Side-chain replacements in a minibinder against PqqA binding protein

The target is PqqA binding protein from Pseudomonadota.

Target sequence: MNGPSLATTVVPRVGAGFRLQWEPAQDAHVLLYPEGMVKLNPSAGEIMKRCDGERSLGAIVNELETVFNAQGLHGDVEAFVRMAGQQRWLQWD

Starting minibinder sequence: SNVSLKDFLDSLRNQKKGIEIYPFNTPEIAIKFFIKHLEKIGADSEEAKKVKRDWKKMSIDEALNALRKLLRENGSYPKLWNLEQYMKKRQ

Co-folded model of the target and the binder:
Amino acid sequence: MNGPSLATTVVPRVGAGFRLQWEPAQDAHVLLYPEGMVKLNPSAGEIMKRCDGERSLGAIVNELETVFNAQGLHGDVEAFVRMAGQQRWLQWD
Amino acid sequence: SNVSLKDFLDSLRNQKKGIEIYPFNTPEIAIKFFIKHLEKIGADSEEAKKVKRDWKKMSIDEALNALRKLLRENGSYPKLWNLEQYMKKRQ
């Protein structure tokens, strides 16, 4: 749990080779890639649909806290973004 | 958003739960997916025609390996990663 923190100013986007899509048959967002599909859980879908290469991590967290009327999401959202980067589902410069 | 606060928070707090990775484990689905993509990019070499025609007579591993090779040779690995055209035709 002690991985390096991400700056709130990083601007994540869906990784090269993945396509984020709502899939009615799965009732979920999915990541499509040439050799398969990743079915996302609800929070992963909500986070990744906001990873458009224009919103910073901080902006994504603020939007999620507003939409869900919640507080204190930064640590968990950052942990997801860091894990998704390791999986190459997300990337940033 | 159709996602409830409870479902959002539960999955956020246990981030691996409910994430499922499906390599194309139904080999026929994977083969048809790759054949459809070769058609979309206009890959019409004799090898591509043979695999499209004969894949049911090949072993699954042979068919998938041949299709992956054809996709790479046609510069499709980046094109497959951009599945926008493929997904539009699924509708």
């Amino acid at each position: 749990m002690n991985g390096p923190s991400l700056a709130t100013t990083v601007v994540p986007r869906v990784g090269a080779g993945f396509r984020l899509q709502w899939e009615p048959a799965q009732d979920a967002h999915v990541l499509l890639y040439p050799e398969g599909m990743v079915k996302l859980n609800p929070s992963a879908g909500e986070i990744m649909k906001r990873c458009d290469g224009e919103r910073s991590l901080g902006a994504i967290v603020n939007e999620l806290e507003t939409v869900f009327n919640a507080q204190g999401l930064h640590g968990d959202v950052e942990a997801f973004v860091r894990m998704a980067g390791q999986q190459r589902w997300l990337q940033w410069d | 958003s159709n996602v409830s606060l409870k479902d959002f928070l539960d999955s956020l707090r246990n981030q691996k739960k409910g994430i499922e990775i499906y390599p194309f484990n139904t080999p026929e689905i994977a083969i048809k997916f790759f054949i459809k993509h070769l058609e979309k990019i206009g890959a019409d070499s004799e090898e591509a025609k043979k695999v499209k025609r004969d894949w049911k007579k090949m072993s699954i591993d042979e068919a998938l390996n041949a299709l992956r090779k054809l996709l790479r040779e046609n510069g499709s690995y980046p094109k497959l990663w951009n599945l926008e055209q493929y997904m539009k035709k699924r509708q």

All structures and all changes in binding described here are computed predictions, and none has been checked by experiment.

The first variant is Phe8Ile/Leu12His, in the binder's first helix. Phe8 lies among target Ser43, Glu46, Leu64, Phe68 and Leu73, and Leu12 meets target Ser43, Asp76 and Val77. Predicted affinity decreases, and the starting design remains the running best. The variant cannot be placed reliably on the target. A smaller side chain at 8 and a more polar one at 12 probably fill this largely hydrophobic surface less well, although their effects cannot be separated.

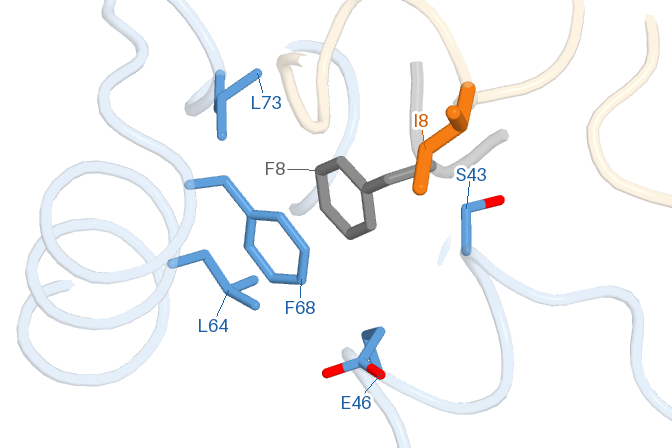
Phe8Ile beside target Ser43, Glu46, Leu64, Phe68 and Leu73, with the old side chain gray, the new one orange and target residues blue. Throughout, dashed lines are the polar contacts of just the one model drawn; the text goes by what most predictions agree on, which may be fewer bonds.

Ile19Trp/Pro23Arg changes a loop residue that touches target Asn41 and Trp89 and a strand residue that grazes target Glu35 and Gly36. Predicted binding is greatly improved, and the variant becomes the running best. Trp19 reaches target Val38, Phe80, Met83 and Trp89, while Arg23 stays peripheral. The binder also shifts: its Arg13 and Lys79 form salt bridges with target Asp76 and Glu23, its Trp81 meets target Arg19, and its Gln15 loses its contacts. The gain may reflect burial of the indole, the new pose or both, and neither replacement can be credited alone.

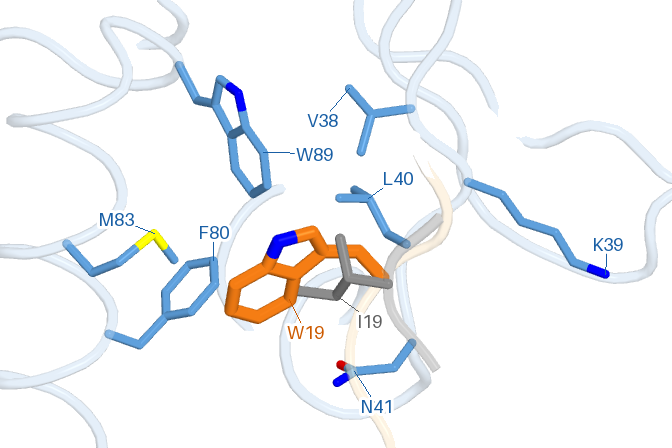
Ile19Trp with target Val38, Asn41, Phe80, Met83 and Trp89.

In Asn25Asp/Lys79Met, the loop residue Asn25 has no persistent target partner, whereas Lys79, in the fifth helix, pairs with target Glu23 and touches Leu32. The combination is computed to be favorable and is carried forward. Asp25 also stays off the target, and Met79 lies against target Glu23, Leu32 and Met37. Added nonpolar contact may compensate for the lost salt bridge, but an indirect contribution from Asp25 cannot be excluded.

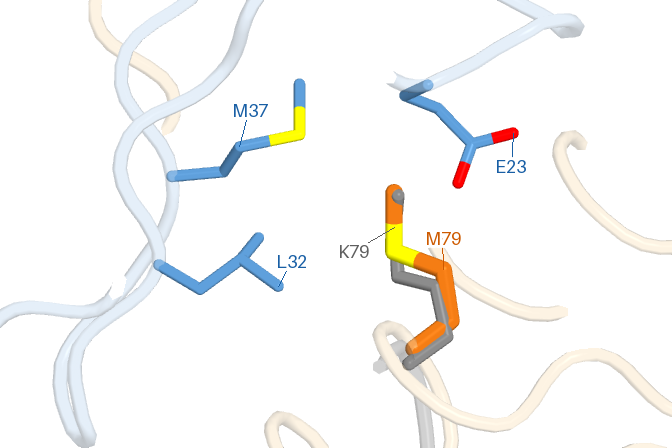
Lys79Met with target Glu23, Leu32 and Met37.

Leu5Glu/Trp19Ile/Glu20Val alters three positions. Leu5 touches target Phe68, Trp19 now contacts target Val38, Met83 and Trp89, and Glu20 rests against target Lys39 and pairs with its backbone. Predicted affinity increases, making this the running best. Glu5 still meets Phe68, and Val20 keeps the backbone hydrogen bond. The restored Ile19 touches target Asn41, binder Gln15 regains its backbone bond to that residue, and binder Leu12 gains contact with target Val77. Tryptophan at 19 is thus dispensable here, perhaps because a smaller residue lets the neighboring loop and helix settle against the target.

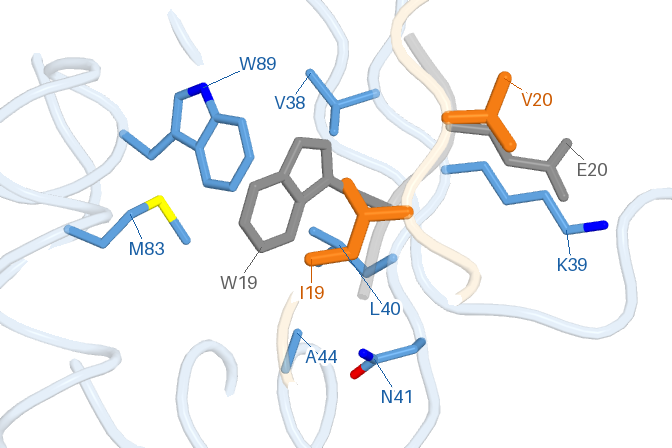
Trp19Ile and Glu20Val with target Val38, Lys39, Asn41, Met83 and Trp89.

Arg23Phe/Trp81Tyr replaces an arginine at the fringe of target Tyr33, Glu35 and Gly36 and a tryptophan lying on target Arg19 and Leu32. Predicted binding is essentially unchanged, and the running best stands. Phe23 contacts target Glu35, and Tyr81 keeps both partners of the tryptophan. Binder Tyr22 gains a backbone hydrogen bond to target Tyr33, while binder Met79 loses target Leu32. Either aromatic ring appears adequate at 81.

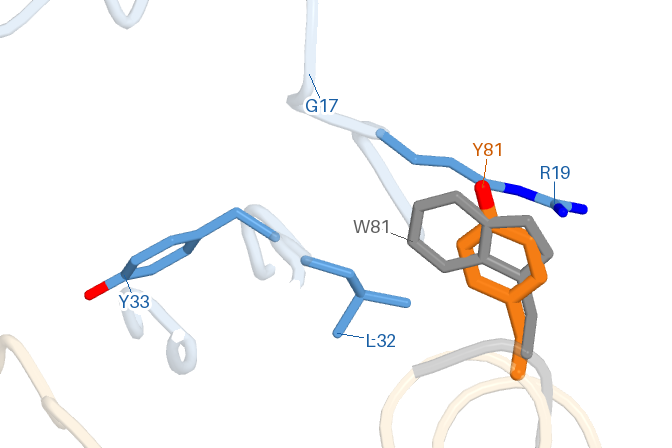
Trp81Tyr with target Gly17, Arg19, Leu32 and Tyr33.

Pro78Ala/Met79Glu affects neighbors in the fifth helix, where Pro78 touches target Gln21 and Met79 touches target Glu23, Leu32 and Met37. Predicted affinity decreases sharply, and the pair is not kept. Ala78 retains the Gln21 contact, but Glu79 gives up the methionine's packing and brings a negative charge close to target Glu23. Repulsion is the likeliest cause, although removing the proline may also matter. A new hydrogen bond from binder Lys40 to the backbone of target Ala25 does not make up the loss.

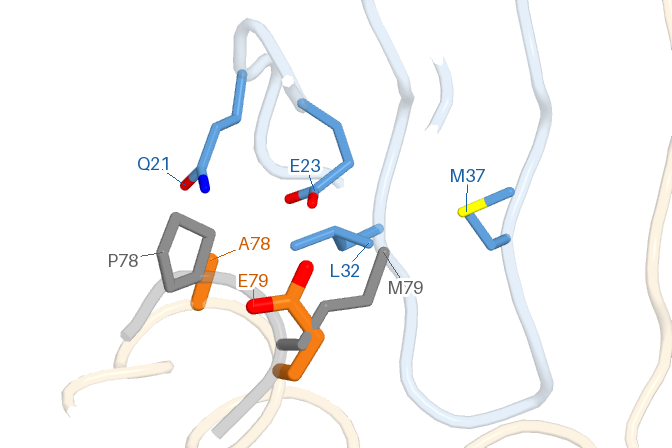
Met79Glu and Pro78Ala with target Gln21, Glu23, Leu32 and Met37.

In Leu9Tyr/Lys40Gln, the original leucine only brushes target Ala70 and Leu73, and the lysine, in the second helix, rests on target Ala25. The pair is computed to be about neutral and is not adopted. Tyr9 remains marginal to target Leu73, and Gln40 hydrogen bonds to target Gln26. Both positions seem to lie at the rim, where trading one light contact for another matters little.

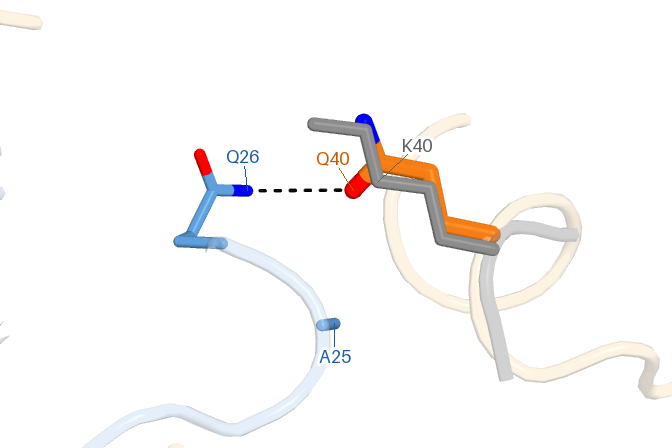
Lys40Gln with target Ala25 and Gln26.

Lys16Phe/His37Tyr replaces a loop lysine in faint contact with target Asn41 and Met83 and a second-helix histidine just within reach of target Glu23 and Ala25. Predicted affinity stays about level, so the running best is retained. Phe16 now lies against target Met83, and Tyr37 contacts and hydrogen bonds to target Glu23. Binder Met79 loses its own contact with Glu23, so the gains may be offset.

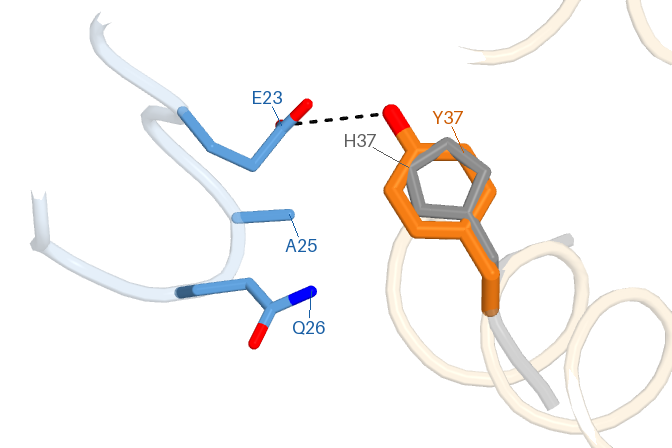
His37Tyr with target Glu23, Ala25 and Gln26.

The next variant is Asp7Met/Asn82Phe. Asp7 sits against target Pro42, while Asn82, in the fifth helix, touches target Leu32 and hydrogen bonds to the backbone of target Tyr33 and Gly36. Predicted binding is strongly reduced, and the variant is dropped. Met7 scarcely reaches Pro42. Phe82 contacts target Leu32, Gly36 and Met37 but cannot form the amide's hydrogen bonds, and binder Met79 loses Leu32 and Met37. The ring plausibly leaves backbone polar groups unsatisfied and crowds the methionine, though position 7 may share in the loss.

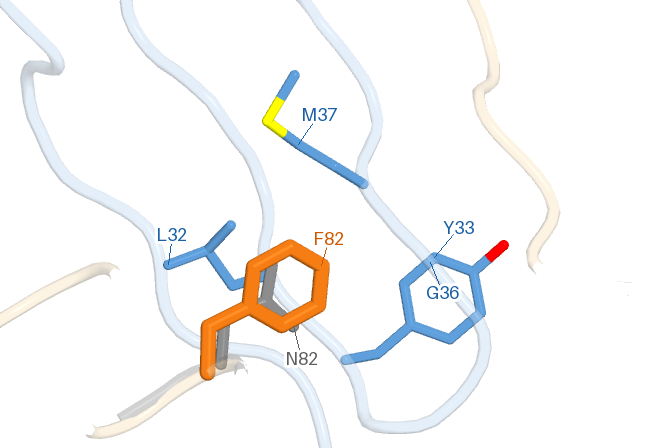
Asn82Phe with target Leu32, Tyr33, Gly36 and Met37.

Glu5Phe/His37Gly changes the glutamate on target Phe68 and the histidine that skirts target Glu23 and Ala25. The pair is computed to be highly unfavorable and is discarded. Phe5 touches target Phe68 and Ala70, and Gly37 has no lasting contact. Binder Gln15 and Ile19 gain target Ala79 and Trp89, but binder Val3, Ser11 and Met79 lose target Phe68, Pro42 and Glu23, respectively. Glycine may destabilize the second helix, or the new ring may disturb the seating of the binder's N-terminus.

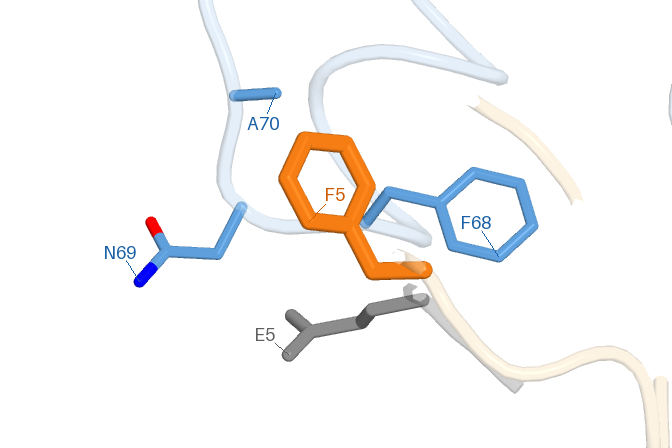
Glu5Phe with target Phe68, Asn69 and Ala70.

In Val20Lys/Met79Lys, the valine pairs with the backbone of target Lys39, and the methionine contacts target Glu23, Leu32 and Met37. There is no appreciable change in predicted binding, and the running best stays. Lys20 preserves the backbone bond, and Lys79 restores the salt bridge to Glu23. Charge pairing and nonpolar packing may be comparable options at 79, which cautions against attributing the earlier Asn25Asp/Lys79Met gain to methionine alone.

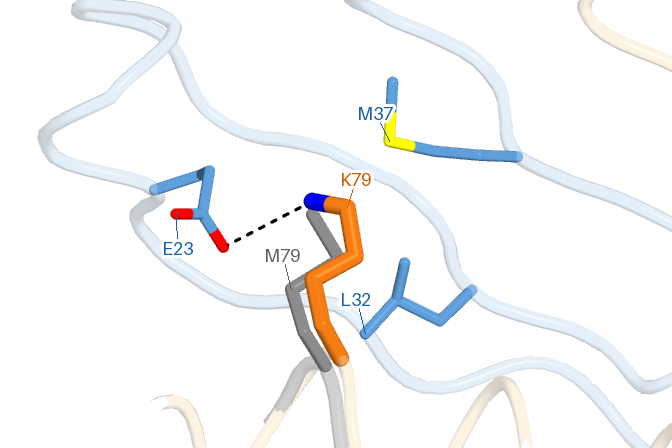
Met79Lys with target Glu23, Leu32 and Met37.

Tyr22Asp/Arg23Asp/Lys89Arg involves the strand and the fifth helix. Tyr22 lies on target Met37 and pairs with its backbone, Arg23 grazes target Tyr33, Glu35 and Gly36, and Lys89 touches target Pro34 and forms a salt bridge with Glu35. A large decrease in predicted affinity follows, and none of the three is kept. No dependable bound arrangement emerges, so the new contacts are unknown. Two carboxylates near target Glu35, together with loss of the tyrosine ring, may disrupt the strand pairing.

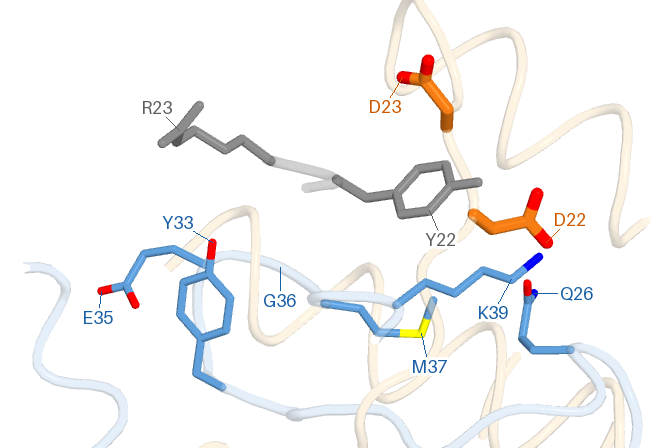
Tyr22Asp and Arg23Asp, with the variant laid onto the earlier design's pose, beside target Tyr33, Glu35, Gly36, Met37 and Lys39.

Gln15Ile/Gln85His replaces two glutamines. Gln15 touches target Phe80, hydrogen bonds to the backbone of target Asp76, and bonds through its own backbone to target Asn41; Gln85 touches target Pro34. Predicted binding is about unchanged, and the variant is set aside. Ile15 keeps the Asn41 bond and contacts target Ala44 and Phe80, while His85 stays on Pro34. Binder Ile19 and Tyr86 gain target Trp89 and Pro34, respectively. The added packing may balance the lost hydrogen bond.

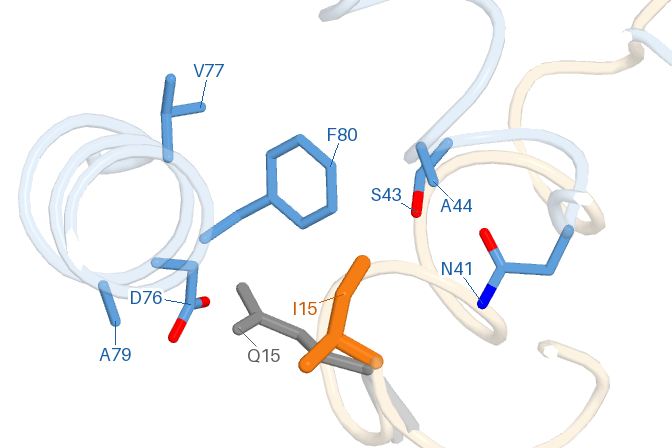
Gln15Ile with target Asn41, Ala44, Asp76 and Phe80.

In Ser4Ala/Leu9Ala/Leu12Met, Ser4 lightly touches target Phe68, and Leu9 is similarly marginal to target Ala70 and Leu73. Leu12 sits among target Ser43, Leu73, Asp76 and Val77. The set is computed to be roughly neutral and is not carried forward. Ala4 remains peripheral, and Ala9 has no stable contact. Met12 keeps the backbone bond to Ser43 and exchanges target Leu73 for Ile47, while binder Ser11 loses target Pro42. A flexible hydrophobic side chain apparently can stand in for leucine at 12.

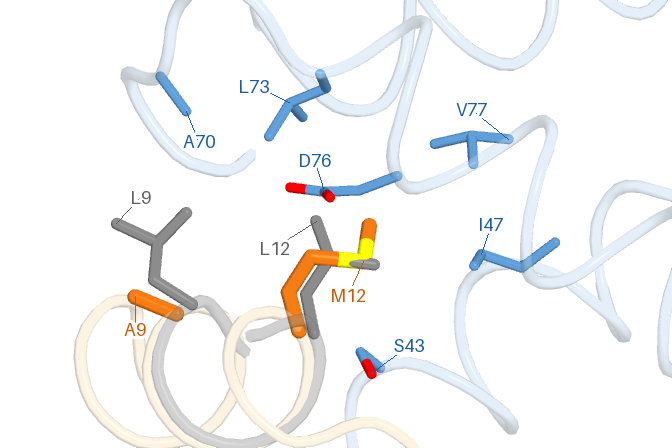
Leu12Met and Leu9Ala with target Ser43, Ile47, Ala70, Leu73, Asp76 and Val77.

Val3Ile/Lys16Arg changes a valine against target Pro42, Glu46 and Phe68 and the lysine at the edge of target Asn41 and Met83. Predicted affinity holds about steady, leaving the running best in place. Ile3 has the same partners as valine, and Arg16 only skims Met83, as might be expected of two conservative replacements.

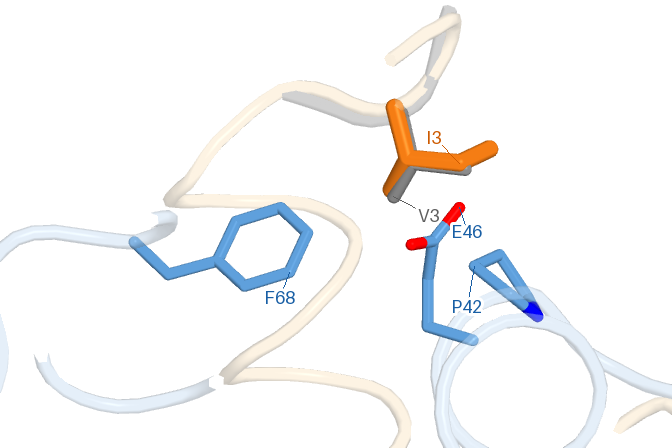
Val3Ile with target Pro42, Glu46 and Phe68.

In Lys17Tyr/Tyr22Trp, the loop lysine bonds through its backbone to target Asn41, and the tyrosine makes packing and backbone contacts with target Met37. Predicted binding is greatly reduced, and the pair is not retained. Tyr17 pairs with the Asn41 backbone and reaches target Phe80 and Met83, while Trp22 keeps the Met37 contacts. Binder Ser11 and Lys16 gain backbone bonds to Asn41, and binder Ile19 gains one to target Lys39. However, binder Phe8, Leu12 and Gln15 lose target Leu73, Val77 and Asn41, respectively. The contacts do not clearly explain so large a decrease, although the first helix may be less well seated.

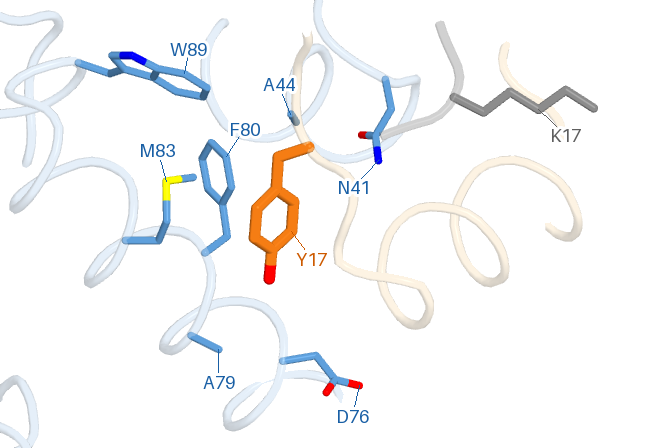
Lys17Tyr, with the old binder laid onto the new pose, beside target Asn41, Phe80, Met83 and Trp89.

The best design overall is Leu5Glu/Glu20Val/Pro23Arg/Asn25Asp/Lys79Met relative to the start, with position 19 back at isoleucine. Its predicted binding is greatly improved over the starting design, and its interface is modelled with confidence.

Final sequence: SNVSEKDFLDSLRNQKKGIVIYRFDTPEIAIKFFIKHLEKIGADSEEAKKVKRDWKKMSIDEALNALRKLLRENGSYPMLWNLEQYMKKRQ

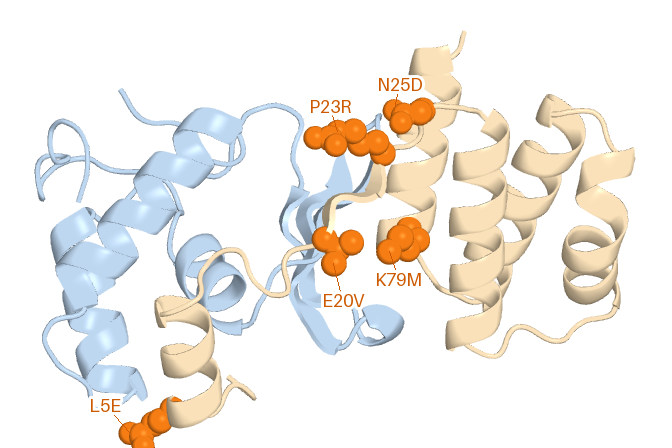
The final complex, with the target pale blue, the binder pale orange and side chains that differ from the start as orange spheres.

The predictions favor a binder that engages three adjoining surfaces. On the first, hydrophobic side chains in and before the first helix cover the target around Pro42, Ser43, Phe68, Leu73 and Val77: valine or isoleucine at binder position 3, phenylalanine at 8, and leucine or methionine at 12. Binder Ser11 hydrogen bonds to target Ser43, and the following loop bonds through its backbone to target Asn41. On the second, binder residues 20, 22 and 24 pair with the backbone of target Lys39, Met37 and Glu35, with tyrosine retained at 22 and varied side chains tolerated at 20. On the third, around target Leu32, the favored fifth helix has methionine or lysine at 79, an aromatic ring at 81 and a hydrogen-bonding asparagine at 82.

The predictions disfavor variants with acidic residues near target Glu23 or Glu35, smaller or more polar residues at binder positions 8 and 12, a bulky ring at 82, or larger aromatics at 17 and 22 together. The same holds for phenylalanine at 5 combined with glycine at 37. Each caution rests on replacements made in combination. Extra contacts at the rim bring little predicted benefit, and preserving the central packing and hydrogen bonds appears to matter more.